The target is a DUF4160 domain-containing protein from Cytophagales, and the sequence used here may be just one domain of it. The site consists mainly of a loop bearing acidic residues and a neighbouring helix that mixes hydrophobic, polar and charged side chains. The binder is a nanobody.

Target sequence: MPTVALLDGIKIEIFFRDHVPPHIHATSAEHEVLIVIEDGSIYEGSLPRKQLRIAVEYVQNNRTKLLDIWEKYNQK

Starting nanobody: QVQLQESGGGLVQAGESLRLSCAASGGVSSLEQMGWFRQAPGKEREFVASIIIEIDLTYAMDFVKGRFTISRDNSKNTLYLQMNSLKPEDTAVYYCAAIERGGPRSARNYYDYWGQGTQVTVSS

Backbone model:
């Protein structure tokens, strides 16, 4: 599982989960959120408002990069 | 249970504008995200734009960026899509959709609630 970025104490990672659309995991301290790469929607979990904005904006600004990483590690 | 009702569709000429509305009712205080999708004849439904309500963060796909603006009126629980510089390629049924806070994770599919759709037809 690759760590894709570190943003002000937010770790962005790609974990493989069946039945979930292409997504990233954003972790800050004891909080974790799953964000769908295509549209930046929140699939599961939460972060405090400031960290959530940073994570969602990261996904929105890096969609192509994140989809490439997802496809490379999650399927053929 | 949330209900979504779109309005504002119609027939316009290329280059003109339309404003779509989506009135939300029911358990609207539990909504986390709202968005617009569209489906042209013979094509799969595609995402257009969304807003994450708690942080007021919007997103729109590149194919409409600069032309479509999503916004929401909290006091009326109404989502809008302002569509400018319309092209014949924008012809589709437009759907409003919403995601509810606290939905079951294993059963939560992408968007929980959908409207019936409103037709937008752009003639050349």
């Amino acid at each position: 599982m690759p760590t894709v970025a570190l943003l002000d104490g937010i770790k962005i990672e790609i974990f493989f989960r069946d039945h979930v659309p292409p997504h990233i995991h954003a972790t800050s301290a004891e909080h974790e959120v799953l964000i769908v790469i295509e549209d930046g929607s929140i699939y599961e979990g939460s972060l405090p408002r400031k960290q959530l904005r940073i994570a969602v904006e990261y996904v929105q600004n890096n969609r192509t990069k994140l989809l490439d990483i997802w496809e490379k590690y999650n399927q053929k | 249970q949330v209900q979504l009702q779109e309005s504002g569709g119609g027939l316009v000429q290329a280059g003109e504008s339309l404003r779509l509305s989506c009135a939300a009712s029911g358990g609207v205080s539990s909504l986390e995200q709202m968005g617009w999708f569209r489906q042209a004849p013979g094509k799969e439904r595609e995402f257009v734009a969304s807003i994450i309500i708690e942080i007021d963060l919007t997103y729109a796909m590149d194919f409409v960026k600069g032309r479509f603006t999503i916004s929401r009126d909290n006091s009326k629980n109404t989502l809008y899509l302002q569509m400018n510089s319309l092209k014949p390629e924008d012809t589709a049924v437009y759907y409003c959709a919403a995601i509810e806070r606290g939905g079951p994770r294993s059963a939560r599919n992408y968007y929980d609630y959908w409207g019936q759709g409103t037709q937008v037809t752009v003639s050349s």

Numbering runs sequentially along each chain and follows no antibody scheme. All structures and binding effects here are computed rather than measured, so they may be mistaken. Each design mutates the parent sequence, meaning the best nanobody so far, and is compared with it.

Q: In CDR2, I52 rests against target I42 and V56, and L57 against target V56, E57 and Q60. What do I52K and L57H do together?

A: Predicted affinity is much lower. No reliable pose emerges, so the new contacts are unknown. Polar replacements may suit the hydrophobic patch around target V56 poorly.

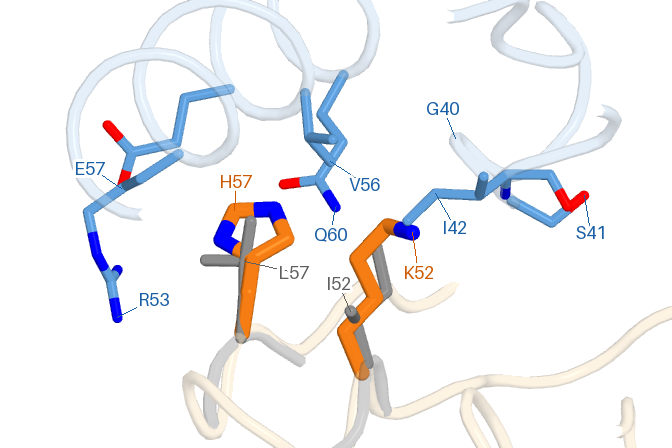
I52K and L57H laid onto the earlier pose near target I42, V56, E57 and Q60, with old side chains gray, new ones orange and target residues blue. Only one of the repeated predictions is pictured each time, with dashes for its possible hydrogen bonds; only those that persist from model to model count as bonds in the text.

Q: I99 in CDR3 only grazes target S41. How does I99V fare?

A: It is predicted to be harmful. The complex cannot be modelled with confidence, and so faint an original contact does not explain the loss.

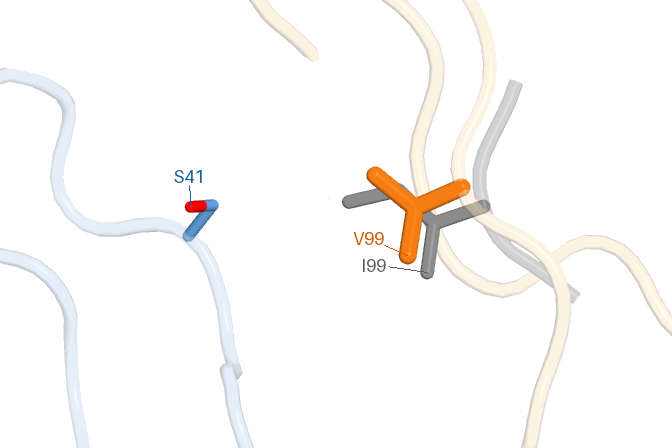
I99V beside target S41.

Q: E54 in CDR2 lightly brushes target R49 and L52, while Y111 in CDR3 hydrogen-bonds to target D39. What follows from E54I with Y111W?

A: Predicted affinity is much higher, and this becomes the parent sequence. The I54 backbone hydrogen-bonds to target R49, while W111 keeps the bond to target D39 and adds packing against S41. Binder Q33 and L57 gain packing on target I42 and R53, respectively. An indole offers both a hydrogen-bond donor and a broad surface, which may help, but neither mutation is tested alone.

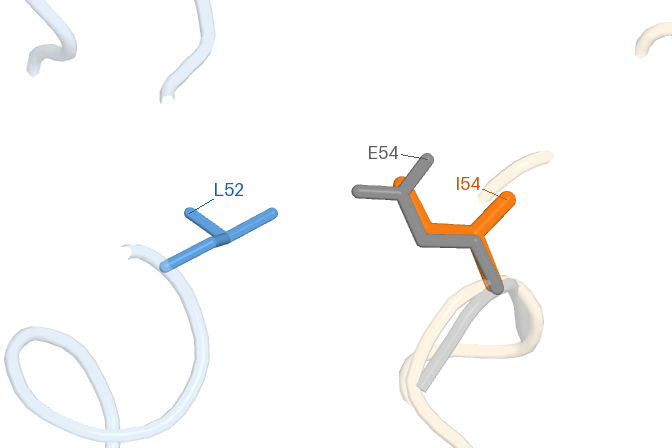
E54I beside target L52.

Q: Y59 in CDR2 now leans on target Q60, and W111 engages target D39 and S41. What about Y59T with W111R?

A: The pair is predicted to be very harmful. T59 still meets target Q60 and bonds to the D39 backbone, and R111 forms a salt bridge with target D39, but the packing just gained by binder Q33 and L57 disappears. The new polar bonds apparently cannot replace two aromatic rings.

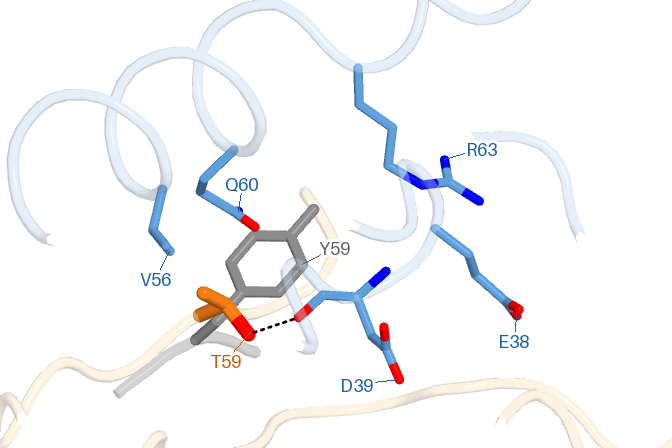
Y59T among target D39, V56, Q60 and R63.

Q: S50 in CDR2 scarcely reaches target D39, and Y59 contacts target Q60. What happens with S50T and Y59W?

A: Predicted affinity is about the same, so the parent sequence stays. T50 remains marginal, while W59 spreads over target D39, G40, V56, V59 and Q60. Losses elsewhere may offset this, including the hold of binder Q33 on target I42.

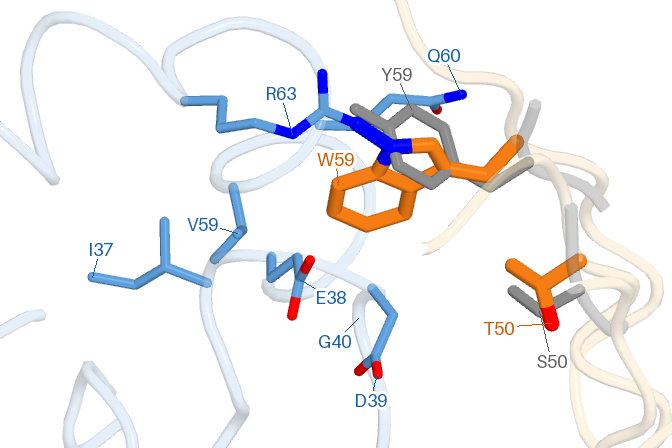
S50T and Y59W near target D39, G40, V59 and Q60.

Q: R105 in CDR3 lies against target Y43 and hydrogen-bonds to its backbone. What does R105K do?

A: It is predicted to be harmless, though it is not kept. Lysine retains the packing without the hydrogen bond, suggesting that this bond contributes little.

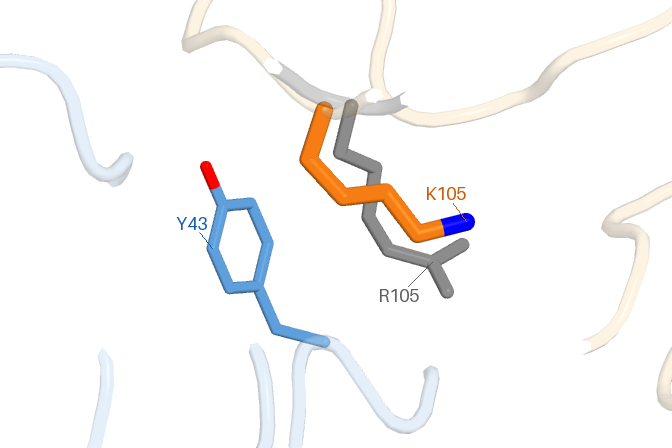
R105K beside target Y43.

Q: Binder I99 skims target S41 and I42, and W111 bonds to target D39 and covers S41. How does I99V with W111H compare?

A: Predicted affinity is lower. V99 has no lasting contact, and H111 hardly reaches target D39. The smaller ring probably fits the loop less well, but I99V is unfavorable alone in the starting sequence and may contribute.

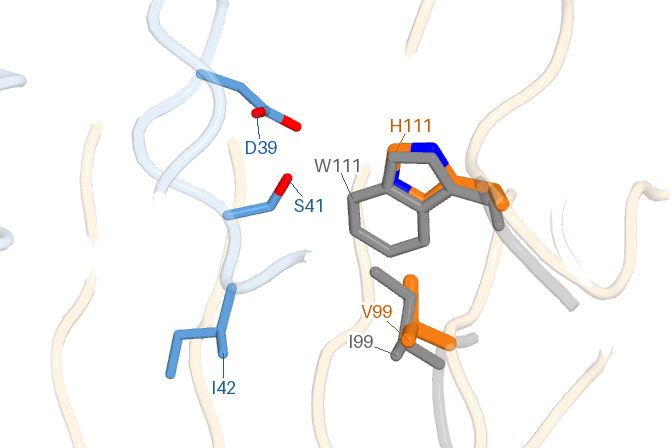
I99V and W111H near target D39, S41 and I42.

Q: In CDR2, I52 sits on target I42 and V56, while D56 grazes target R53. What comes of I52W with D56Y?

A: Predicted affinity is far lower. W52 contacts target I42, L52 and V56, and Y56 finds no stable partner. The pose shifts, breaking the bonds from binder Q33 to target I42 and from binder I54 to target R49. Tryptophan may be too bulky here, although its effect is not isolated.

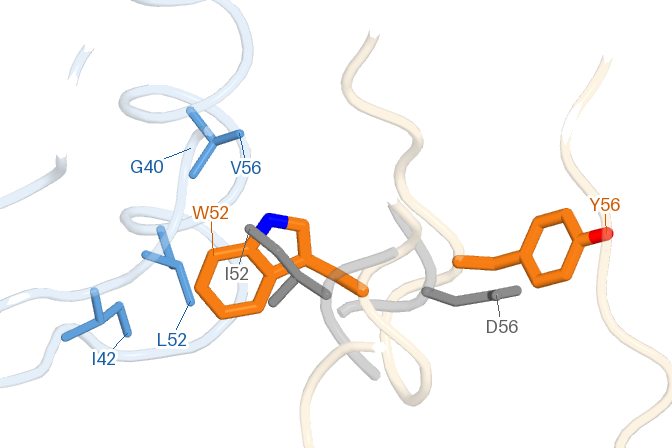
I52W and D56Y with target I42, L52 and V56.

Q: I55 in CDR2 lies across target R49, L52 and R53. Y110 in CDR3 contacts target P21, V36 and Y43 and hydrogen-bonds to D39. What do I55V and Y110R do?

A: Together they are predicted to be harmless, and neither is carried forward. V55 loses packing on target R49 but keeps its backbone bond to R53. R110 rests on target Y43 and bonds to the I42 backbone, which may compensate for the missing ring.

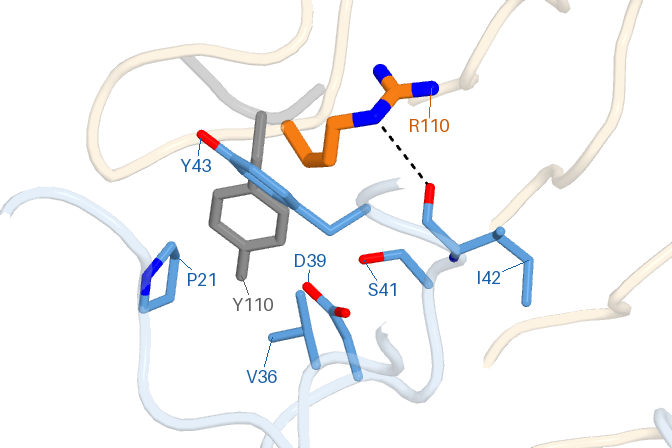
Y110R among target P21, V36, D39, I42 and Y43.

Q: Binder I55 meets target R49, L52 and R53, and Y59 meets target Q60 farther along the helix. What about I55V with Y59L?

A: This design has much lower predicted affinity. V55 packs only against target L52, L59 touches target V56 and Q60, and binder Q33 lets go of target I42. Since I55V is tolerated alongside Y110R, losing the ring at 59 is the likelier cause.

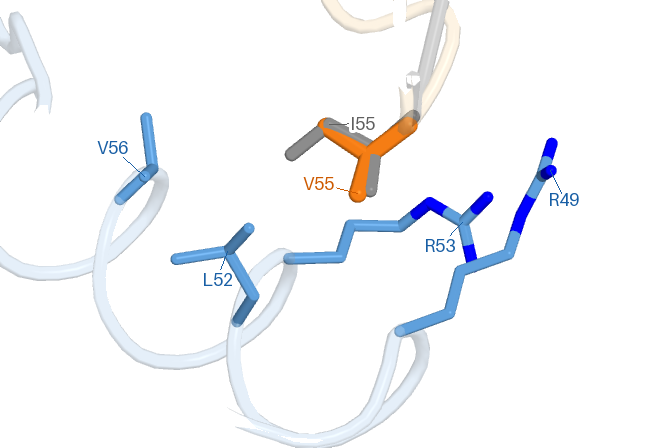
I55V near target R49, L52, R53 and V56.

Q: Binder L57 spans target R53, V56, E57 and Q60, beside the helix contacts of I55. How does I55V with L57S fare?

A: The combination is predicted to be harmful. V55 holds on to target L52 and R53, but S57 only brushes target R53 and E57. Serine is probably too small and polar to cover this face of the helix.

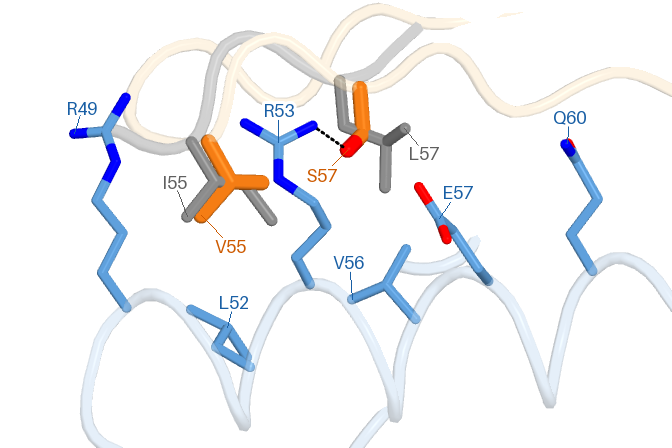
I55V and L57S along target L52, R53, V56, E57 and Q60.

Q: Q33 in CDR1 contacts target S41 and I42 and hydrogen-bonds to the I42 backbone, while I55 lies on the target helix. What follows from Q33M with I55V?

A: Predicted affinity is much lower, and no trustworthy pose is available. Methionine cannot reproduce glutamine's side-chain hydrogen bonding, a plausible but unisolated cause.

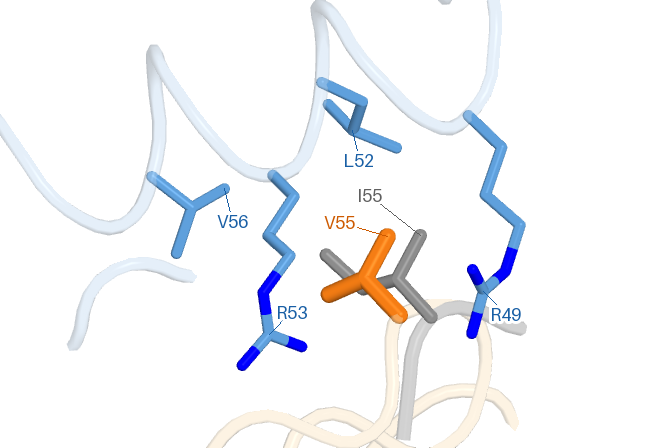
I55V with target R49, L52, R53 and V56.

Q: Binder R105 both touches target Y43 and bonds to its backbone. What happens with R105W?

A: It is predicted to be very harmful. W105 keeps the packing and loses the bond, just as the tolerated lysine does, so the contacts do not explain the difference. The rigid, bulky ring may be hard to accommodate.

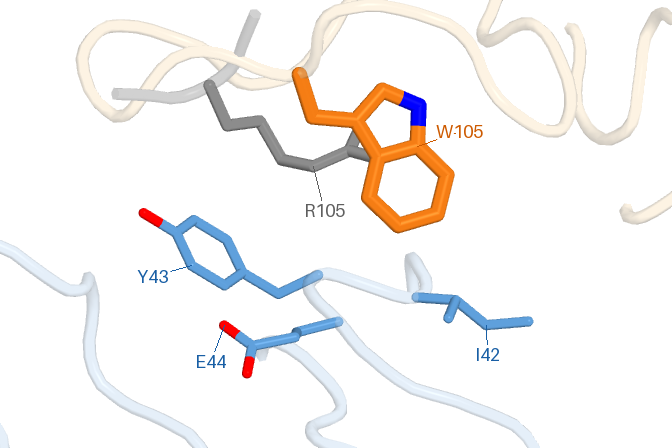
R105W near target I42, Y43 and E44.

Q: Binder Y110 nestles against target P21, V36, D39 and Y43, hydrogen-bonding to D39. What does Y110N do?

A: Predicted affinity is lower. N110 makes no persistent contact, probably because asparagine lacks the reach of tyrosine or arginine.

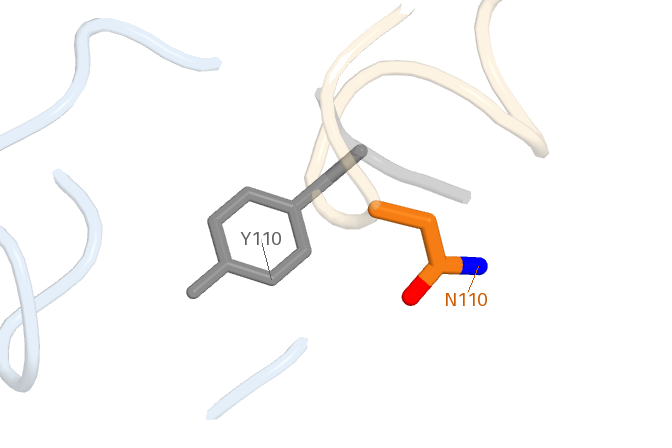
Y110N, with the old binder laid onto the new pose.

Q: T58 in CDR2 makes only glancing contact with target Q60. How does T58D fare?

A: It is predicted to be helpful and joins the parent sequence. The D58 backbone hydrogen-bonds to target Q60. Binder Q33 switches its bond from the target I42 backbone to that of D39, binder I52 trades target V56 for G40, and framework F47 gains target E38. Because the new bond at 58 uses the main chain, the benefit may come from subtle repositioning more than from charge pairing.

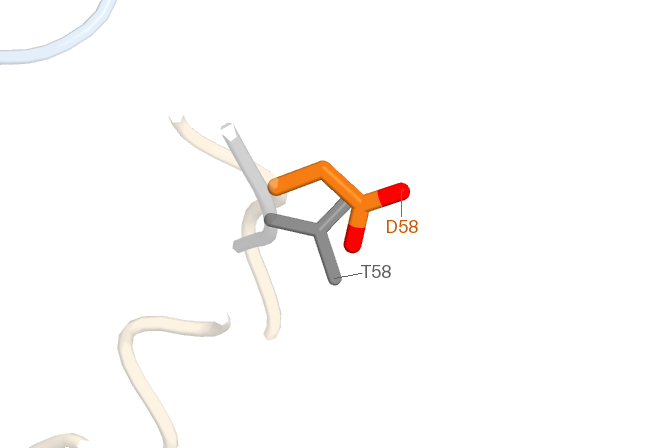
T58D, with no target residue close enough to be drawn.

Q: A107 in CDR3 touches target H19. What does A107M change?

A: Predicted affinity is essentially unchanged, and alanine stays. M107 meets the same histidine, so its extra length seems to add nothing.

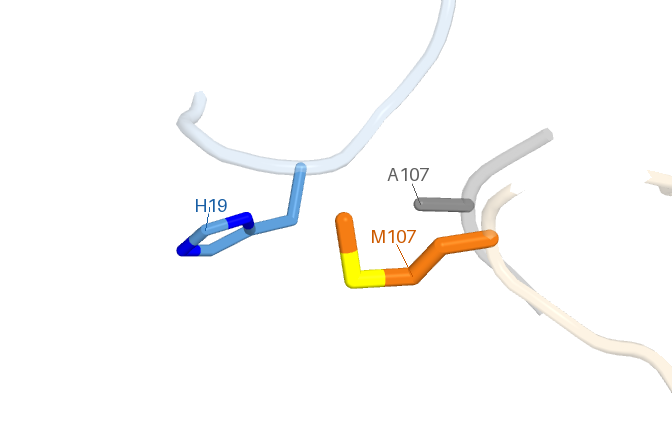
A107M beside target H19.

Q: Binder Y59 now bonds to the target I37 backbone and contacts D39, G40, V56, V59, Q60 and R63. Binder A107 rests on target H19. What about Y59W with A107V?

A: These mutations are predicted to be very harmful. W59 loses target I37, G40, V56 and V59 while gaining E38, and V107 leaves target H19. Framework A60 also loses its backbone bonds to target Q60 and R63. Tryptophan, tolerated earlier with S50T, may fit this parent sequence less well, though A107V could share the blame.

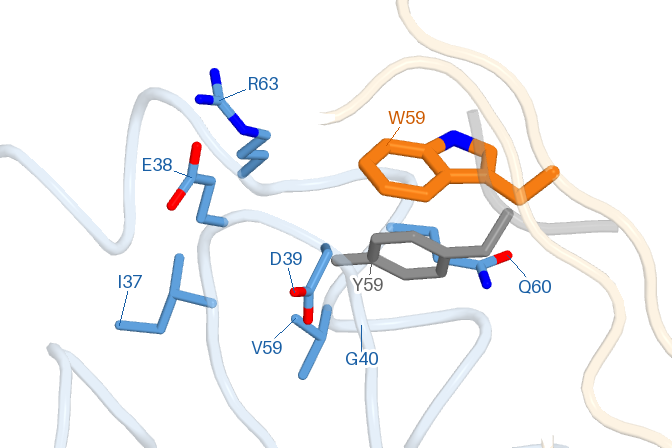
Y59W among target I37, E38, D39, Q60 and R63.

Q: Binder Y59 bridges the target's loop and helix, and R105 now bonds to the target I42 backbone. What comes of Y59L with R105N?

A: Predicted affinity is far lower. L59 reaches only target V56 and Q60, N105 has no stable contact, and binder D58 loses its bond to target Q60. Leucine's failure to reach the loop is a likely contributor.

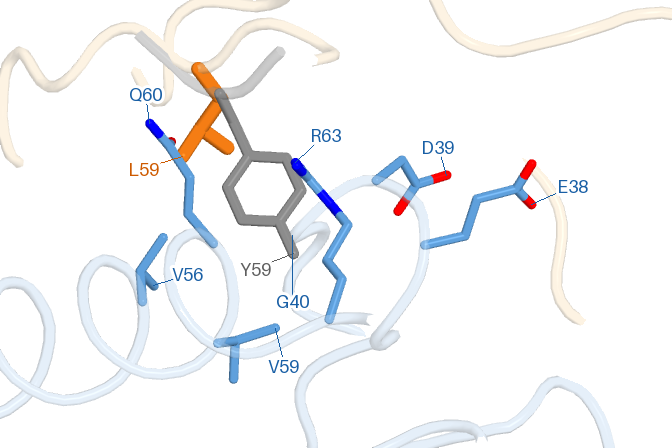
Y59L among target D39, G40, V56, Q60 and R63.

Q: Binder R105 hydrogen-bonds to the target I42 backbone. What does R105G do?

A: It is predicted to be harmless, and the parent sequence stands. Glycine makes no lasting contact, so the arginine's bond appears dispensable. This also points to Y59L as the main problem in the previous design.

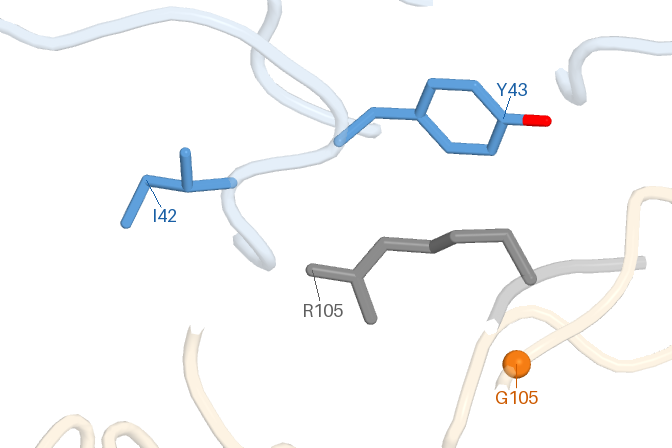
R105G near target I42 and Y43.

The best design overall carries E54I, T58D and Y111W. Its predicted affinity is much higher than that of the starting nanobody, and its interface is modelled with moderate confidence.

Final nanobody: QVQLQESGGGLVQAGESLRLSCAASGGVSSLEQMGWFRQAPGKEREFVASIIIIIDLDYAMDFVKGRFTISRDNSKNTLYLQMNSLKPEDTAVYYCAAIERGGPRSARNYWDYWGQGTQVTVSS

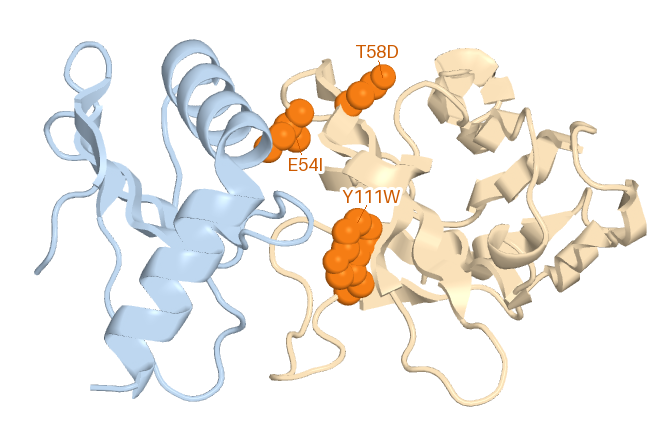
The final complex, with the target pale blue, the binder pale orange and side chains that differ from the start as orange spheres.

Against this target, the predictions favor a CDR2 that lies along the helix, combining aliphatic side chains at 55 and 57 with backbone hydrogen bonds to target R49, R53 and Q60. Aspartate is preferred to threonine at binder position 58, and tyrosine at 59 links the target's helix to its loop. On that loop, the favored binder residues are I52, a hydrogen-bonding Q33, and the aromatic donors Y110 and W111, both bonded to target D39. The gain from W111 cannot be separated from that of I54, and arginine at 110 is tolerated alongside I55V.

The predictions argue against shortening binder I99 to valine or Y110 to asparagine, and against tryptophan at 105, even though that position can do without a side chain. On the weaker evidence of paired mutations, they also disfavor charge or bulk at 52, polar residues at 57, methionine at 33, non-aromatic residues at 59, and arginine or histidine at 111.